Design review of a minibinder against BetI

The target is the HTH-type transcriptional regulator BetI from Brucella melitensis biotype 2: MPKIGMEPLRRRELIDAAIRTIGQRGSLDVTVAQIAHEAGVSPALAHHYFGGKDKLILATMRHLLRELGRDLNAAIKQANTPHERIAAIIAVNFSATQFAQETIAAWLTFYVHAQQSDDIKRLLRIYARRLHSNLVFALEQLTSRARANRIAEGAGAMIDGLYIRHALGADAPDAASAIALVEDYIAIQLSGQPSAEN

The starting design is an 89-residue minibinder: MSPEDLVEAALEAALARGGPDNPDYDPNDPSRNATAADLDEILALLDDDDDEFRDEIEDIIWDPDDPDYVIDPDTLEELAERFRARRRR

A model of the two together, with the target as the first chain:
């Protein structure tokens, strides 16, 4: 039987083990038992905390969103200009925490699983909407709202693509290069037509 | 007023502060937006066995330690739509 006061620690250990297990496998082909063994917890106790694989996957995804949200909230509060806010949003998405191999592999696994889980799909939609609205708020101080929406949509797609390309290992851009690519895209879009058309 | 009426009224109040057409949306200004505190009030109104809707609210509060955490307007509108759909069953 679980002891009172150990439940939050054991729950967090299972979530951390889920990130590692999903990330190391790069696959939805994981079991509650595999995750429990990674955490040093019995499969029965893991089922007690989460009920099953799908619930544990959802709890893992919620945890990752909450860590991202805390980092983003803190970074945005320190930004004093629209340009600083855009830079903060981009940098958080490629932080050491978010751009870690296991974390990105877990995110990619969630995108695949969303095809068969409305709950996962909803959580991805919440992420996409928050990224979009945070970017549009900053961008519309620099350009029209219509253009801000288009730039934000493109930036979000580029961030997703850079996460996917992280699977190429040493052949993929590192975090600093990924940030620069997204920032260069945004800067070019804000300038409108390149000088080559004049 | 029924518990569901109270929840819907609280959702409508949150939408008035920060729904998708809010021209004052600022993810760093809780005074003009819907926040985690607004959603915590809704959580307090829920029946103990309304676990699905409770989870849906908790899904959109990414910084639960910050009552001033600003809620995305489109996500808030979707939450309200899901509650209304659930009520009509």
């Amino acid at each position: 039987m679980p002891k009172i006061g150990m439940e939050p620690l054991r729950r967090r250990e299972l979530i951390d083990a889920a990130i590692r297990t999903i990330g190391q496998r790069g696959s939805l082909d994981v079991t509650v038992a595999q995750i429990a063994h990674e955490a040093g917890v019995s499969p029965a106790l893991a089922h007690h905390y989460f009920g099953g694989k799908d619930k544990l996957i959802l709890a893992t995804m919620r945890h990752l969103l909450r860590e991202l949200g805390r980092d983003l909230n803190a970074a945005i509060k320190q930004a004093n200009t629209p340009h600083e806010r855009i830079a903060a949003i981009i940098a958080v998405n490629f932080s050491a925490t978010q751009f870690a191999q296991e974390t990105i592999a877990a995110w990619l696994t969630f995108y695949v699983h969303a095809q068969q889980s409305d709950d996962i799909k909803r959580l991805l939609r919440i992420y996409a909407r928050r990224l979009h609205s945070n970017l549009v708020f900053a961008l519309e101080q620099l350009t029209s709202r219509a253009r801000a929406n288009r730039i934000a949509e493109g930036a979000g797609a580029m961030i997703d693509g850079l996460y996917i390309r992280h699977a190429l290992g040493a052949d993929a851009p590192d975090a600093a290069s990924a940030i620069a690519l997204v920032e260069d895209y945004i800067a070019i879009q804000l300038s409108g037509q390149p000088s080559a058309e004049n | 007023m029924s518990p569901e009426d109270l929840v819907e009224a609280a959702l409508e109040a949150a939408l008035a502060r920060g729904g998708p057409d809010n021209p004052d949306y600022d993810p760093n200004d809780p005074s003009r937006n819907a926040t985690a505190a607004d959603l915590d009030e809704i959580l307090a109104l829920l029946d103990d066995d309304d676990d699905e809707f409770r989870d849906e609210i908790e899904d959109i509060i990414w910084d639960p330690d910050d009552p001033d955490y600003v809620i995305d307007p489109d996500t808030l509108e979707e939450l309200a739509e899901r509650f209304r759909a659930r009520r009509r069953r």

The site is helical and rich in arginine. Target L65, G69, I126 and Y127 form a largely nonpolar patch, with R62, R66, R122, R125, R129 and R130 nearby, and the site continues past S133 and N134 to F137. The starting binder sets W62, a loop residue, on the patch, meets the arginines with acidic side chains such as D59 and E78, and reaches toward F137 with the loop spanning Y25 to N28. All structures and outcomes here are computed predictions, with no experimental measurement behind them. Each round alters the best design so far, called the parent, and is compared with it.

Round 1 combines D59E in helix 3 with P64W in the following loop, and computed binding drops sharply. In the parent, binder D59 forms salt bridges with target R62 and R122 and touches L123, while binder P64 rests against target R66. The variant cannot be placed reliably, so its contacts are unknown. The longer acid may misplace its charge, or replacing proline may unsettle the loop, but the effects cannot be separated. Neither change is kept.

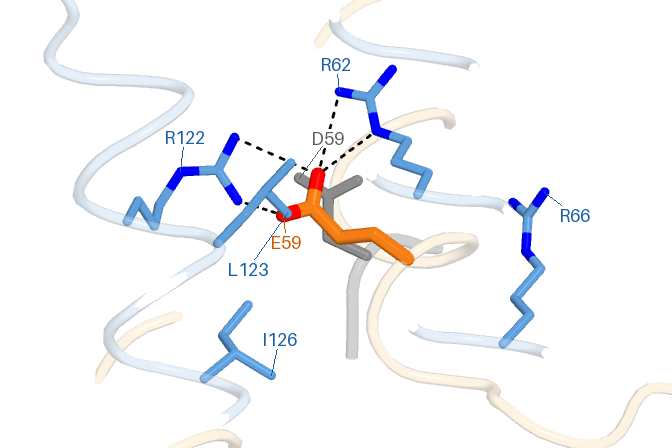
D59E is shown with the old side chain in gray, the new one in orange, and target R62, R66, R122, L123 and I126 in blue. In every panel, a dashed line is a polar contact in that particular model; the text follows the consensus of the predictions, so the two can differ.

Round 2 makes I61Y, just after helix 3, and comes out behind in the prediction. Binder I61 has a backbone hydrogen bond to target R66, whereas the tyrosine only grazes that arginine. Binder Y25 gains a hydrogen bond to target R130, but binder D63 loses one to target N73, and binder P27 and N28 leave target F137 and I76. The larger ring may disturb how the loops settle. I61 stays.

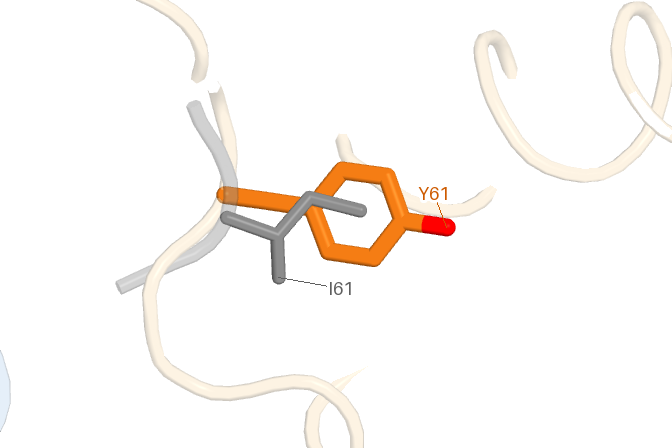
I61Y is shown with no target residue near enough to draw.

Round 3 makes the loop change N28T, and computed binding goes up. The asparagine lies against target I76, while the threonine lies against target F137. Binder P27 takes over the I76 contact, binder Y25 replaces it at target N134, and binder D55 reaches target R62. The compact, branched threonine may seat the loop better, even though binder D26 loses its salt bridge to target R85. N28T is carried forward.

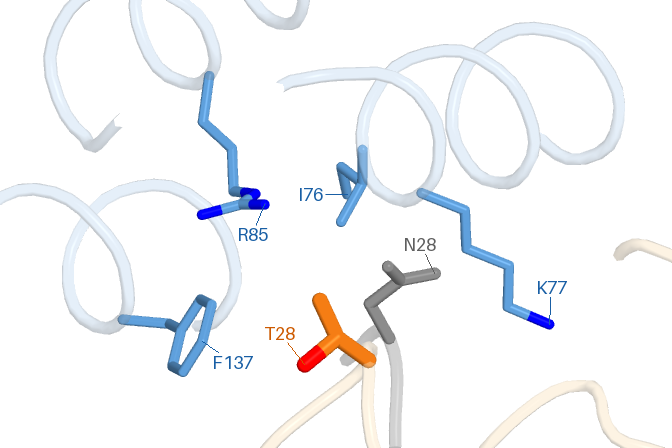
N28T is shown with target I76, K77, R85 and F137.

Round 4 tries D59Y in helix 3, and the design ranks far worse. The tyrosine hydrogen-bonds to target D119 and touches R122 and L123, but cannot replace the aspartate's salt bridges to target R62 and R122. The binder shifts, and its Y25 comes away from target S133 and N134. This suggests that a small anion between the arginines helps position the whole interface. The parent keeps D59.

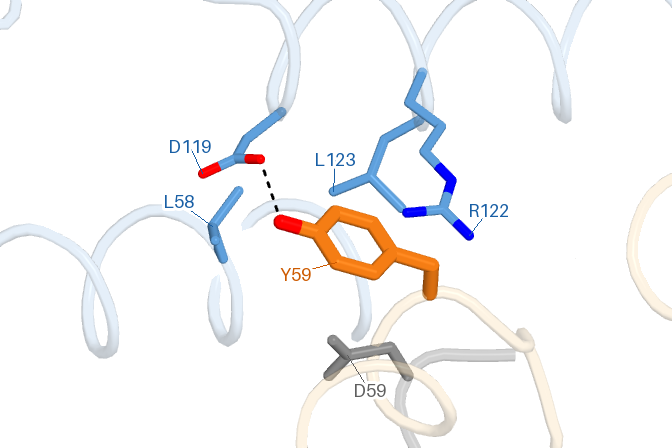
D59Y is shown with target L58, D119, R122 and L123, the old binder overlaid on the new pose.

Round 5 pairs D55E in helix 3 with T75D in helix 4 and comes out slightly ahead in the prediction. Binder E55 keeps the contact with target R62 and, being longer, also reaches R66 for a salt bridge. Where binder T75 only brushes target R129, D75 forms salt bridges with R129 and R130 and touches I126. Binder W62 also picks up target L68. Better charge pairing plausibly explains the small gain, though neither change can be credited alone. Both join the parent.

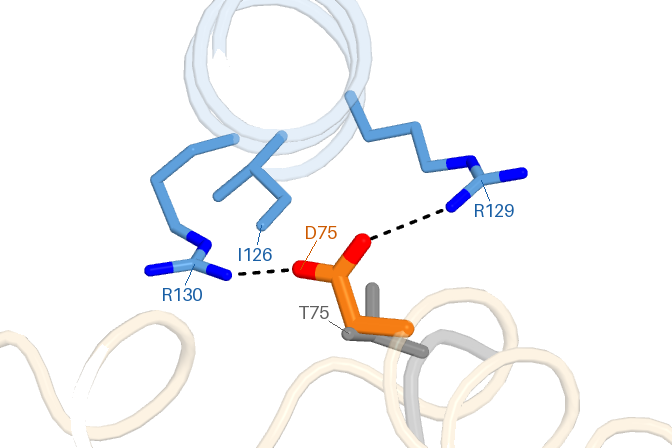
T75D is shown with target I126, R129 and R130.

Round 6 makes the loop changes T28D and W62F, and computed binding is about level. Binder T28 only skims target R85 and F137 in this parent, while D28 forms a salt bridge with the first and rests on the second. Binder F62 retains the tryptophan's contacts with target L65, G69, I126 and R130 but misses L68 and Y127. Binder Y69 and D75 also lose their polar links to target R130. A smaller aromatic ring seems tolerable in this pairing, although a gain at one position could mask a loss at the other. The parent stands.

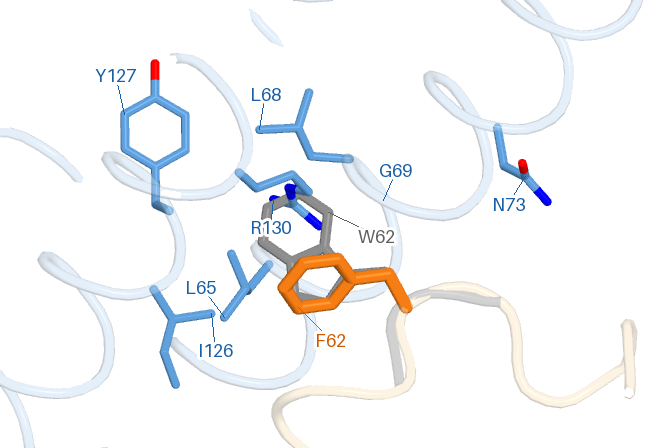
W62F is shown with target L65, L68, G69, I126, Y127 and R130.

Round 7 puts E78W and L79Y into helix 4, and the design ranks about the same. Binder E78 has salt bridges with target R125 and R129, while the tryptophan makes only glancing contact with R125. Next to it, the tyrosine hydrogen-bonds to target R122, which the leucine scarcely reaches, but binder E56 loses its hold on that arginine. Gains and losses may cancel, and neither change is adopted.

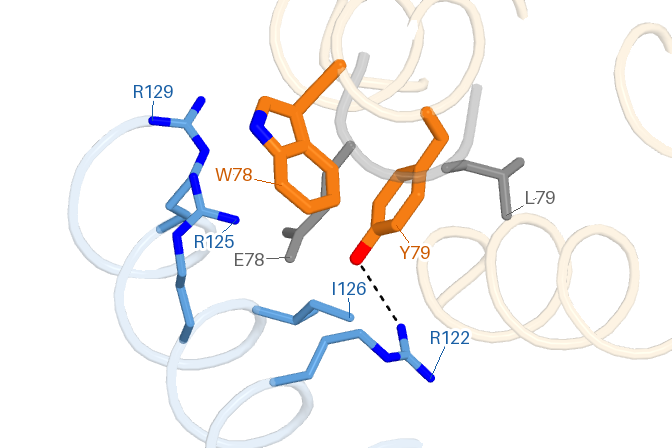
E78W and L79Y are shown with target R122, R125, I126 and R129.

Round 8 makes W62E and Y69W, both in the loop between helices 3 and 4, and the result is less likely to bind, by the model. Binder W62 spans target L65, L68, G69, I126, Y127 and R130, whereas the glutamate keeps only R130, with a salt bridge. Binder W69 still touches target N73 but trades the tyrosine's hydrogen bond to R130 for simple packing. Uncovering the nonpolar patch is the likeliest cost, although the round does not isolate it. Both changes are dropped.

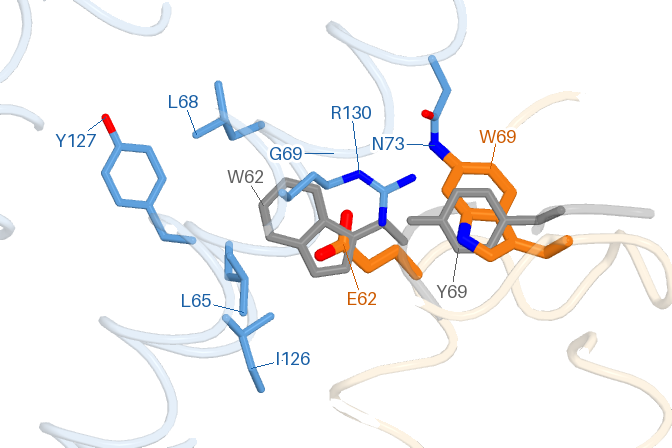
W62E and Y69W are shown with target L65, L68, G69, N73, I126, Y127 and R130.

Round 9 combines E56D in helix 3 with R82W in helix 4 and comes out far behind in the prediction. Binder E56 lies along target R122 and has a backbone hydrogen bond to it, while the shorter D56 forms a salt bridge instead. Binder W82 still touches R122, without the like-charge pairing of binder R82. Both look helpful electrostatically, yet binder I60 leaves target I126 and binder W62 leaves target L65, while gaining L72. Disturbed nonpolar packing may contribute, but the contacts do not fully explain so large a fall or show which change causes it. The parent is retained.

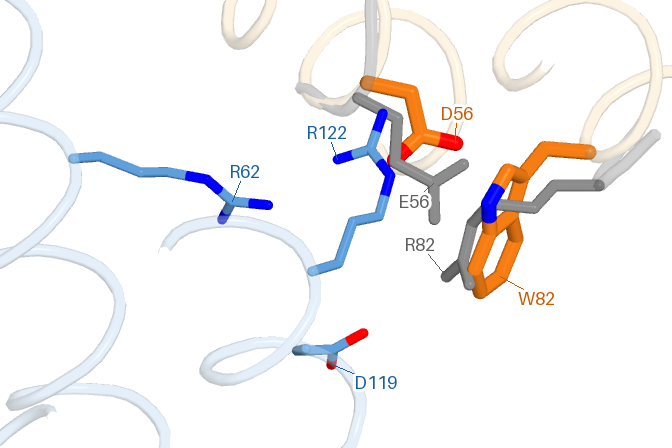
E56D and R82W are shown with target R62, D119 and R122.

Round 10 makes the loop change Y25N, and computed binding goes down steeply. Binder Y25 rests against target S133, and with asparagine there the model finds no dependable arrangement of the complex. The ring apparently matters more than its modest contact suggests, perhaps by supplying a broad surface or supporting the loop's shape. Y25 stays.

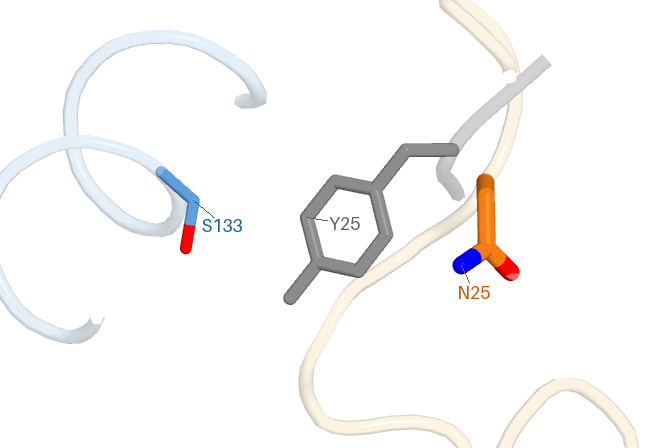
Y25N is shown with target S133.

Round 11 tries Y25F at the same position and roughly ties with the parent in the prediction. The phenylalanine keeps the contact with target S133 and also touches N134. Taken with Y25N, this implies that the aromatic ring is the useful part and the hydroxyl is dispensable. The change is not carried forward.

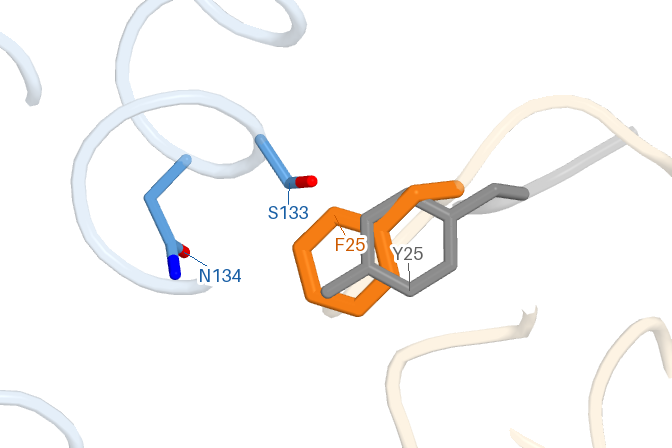
Y25F is shown with target S133 and N134.

Round 12 makes F53L in helix 3, and computed binding hardly moves. Neither side chain has a lasting contact with the target, and both are hydrophobic, which probably explains why the swap matters so little. The parent keeps F53.

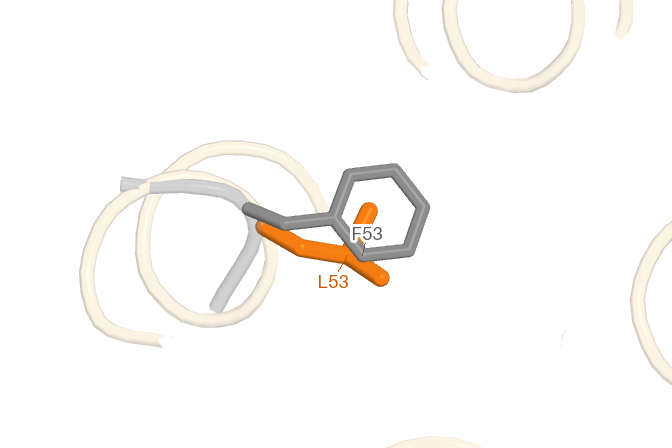
F53L is shown with no target residue close enough to include.

Round 13 introduces T28Y in the loop, and the design ranks worse. Where the threonine lightly touches target R85 and F137, the tyrosine lies against I76, R85 and F137 and hydrogen-bonds to the backbone of target N134. However, binder Y25 loses its contact with target S133. The bulky ring may win its own contacts by displacing a more important neighbor. T28 stays.

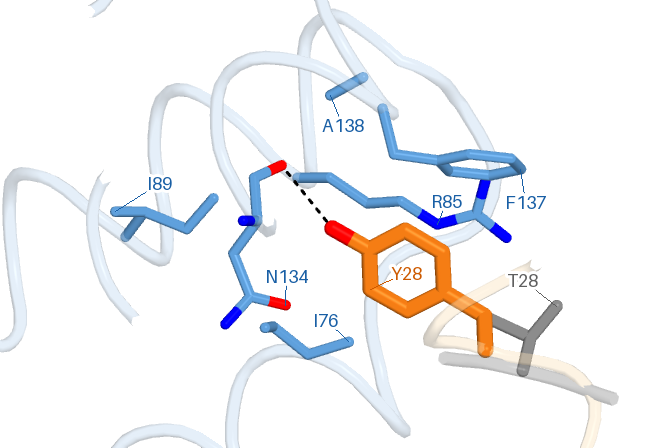
T28Y is shown with target I76, R85, I89, N134, F137 and A138.

Round 14 makes D26N in the same loop, and the design is slightly more likely to bind, by the model. Both side chains rest against target F137, so the contacts do not explain the gain. One possibility is that a neutral amide is easier to shield from water beside an aromatic ring than a charged carboxylate. D26N is kept.

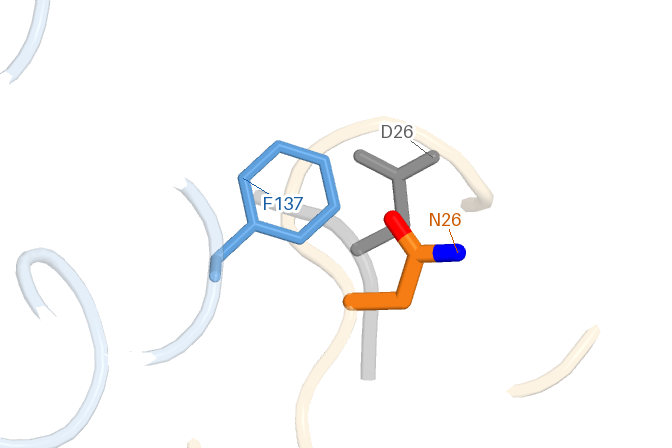
D26N is shown with target F137.

The best design overall comes from round 14 and carries D26N, N28T, D55E and T75D. It ranks far better than the start, and its interface is predicted with confidence. Its sequence is: MSPEDLVEAALEAALARGGPDNPDYNPTDPSRNATAADLDEILALLDDDDDEFREEIEDIIWDPDDPDYVIDPDDLEELAERFRARRRR

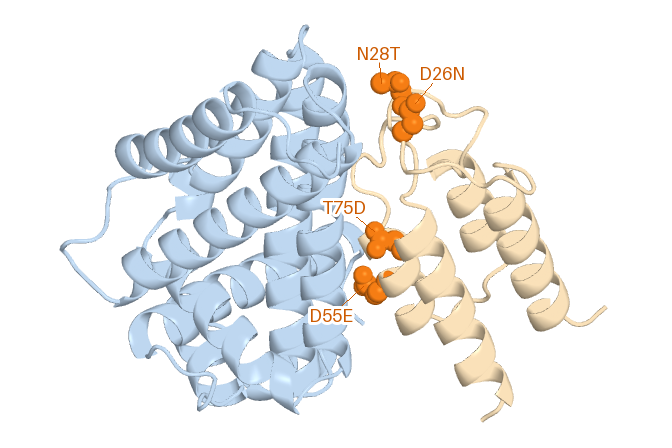
The final complex is shown with the target in pale blue, the binder in pale orange, and side chains that differ from the start as orange spheres.

Against this target, the predictions favor an aromatic anchor flanked by well-placed acids. Binder position 62 covers the nonpolar patch at target L65, L68, G69, I126 and Y127, most fully as tryptophan, with binder I60 adding contact at I126. Phenylalanine may also serve at 62, though it is tested only alongside another change. Binder position 59 is best left as aspartate, bridging target R62 and R122. Acids at binder 72, 75 and 78 meet target R125, R129 and R130, and E55 with D75 gives a slight predicted gain as a pair.

Near target S133, N134 and F137, the predictions favor an aromatic ring at binder 25, threonine at 28 and, by a small margin, neutral asparagine at 26. They argue against asparagine at 25 and against tyrosine at 28, 59 or 61. They also disfavor the pairs D59E with P64W, W62E with Y69W, and E56D with R82W. An added salt bridge or a larger contact surface does not ensure higher computed binding, particularly when it comes with weaker seating of binder Y25 or W62.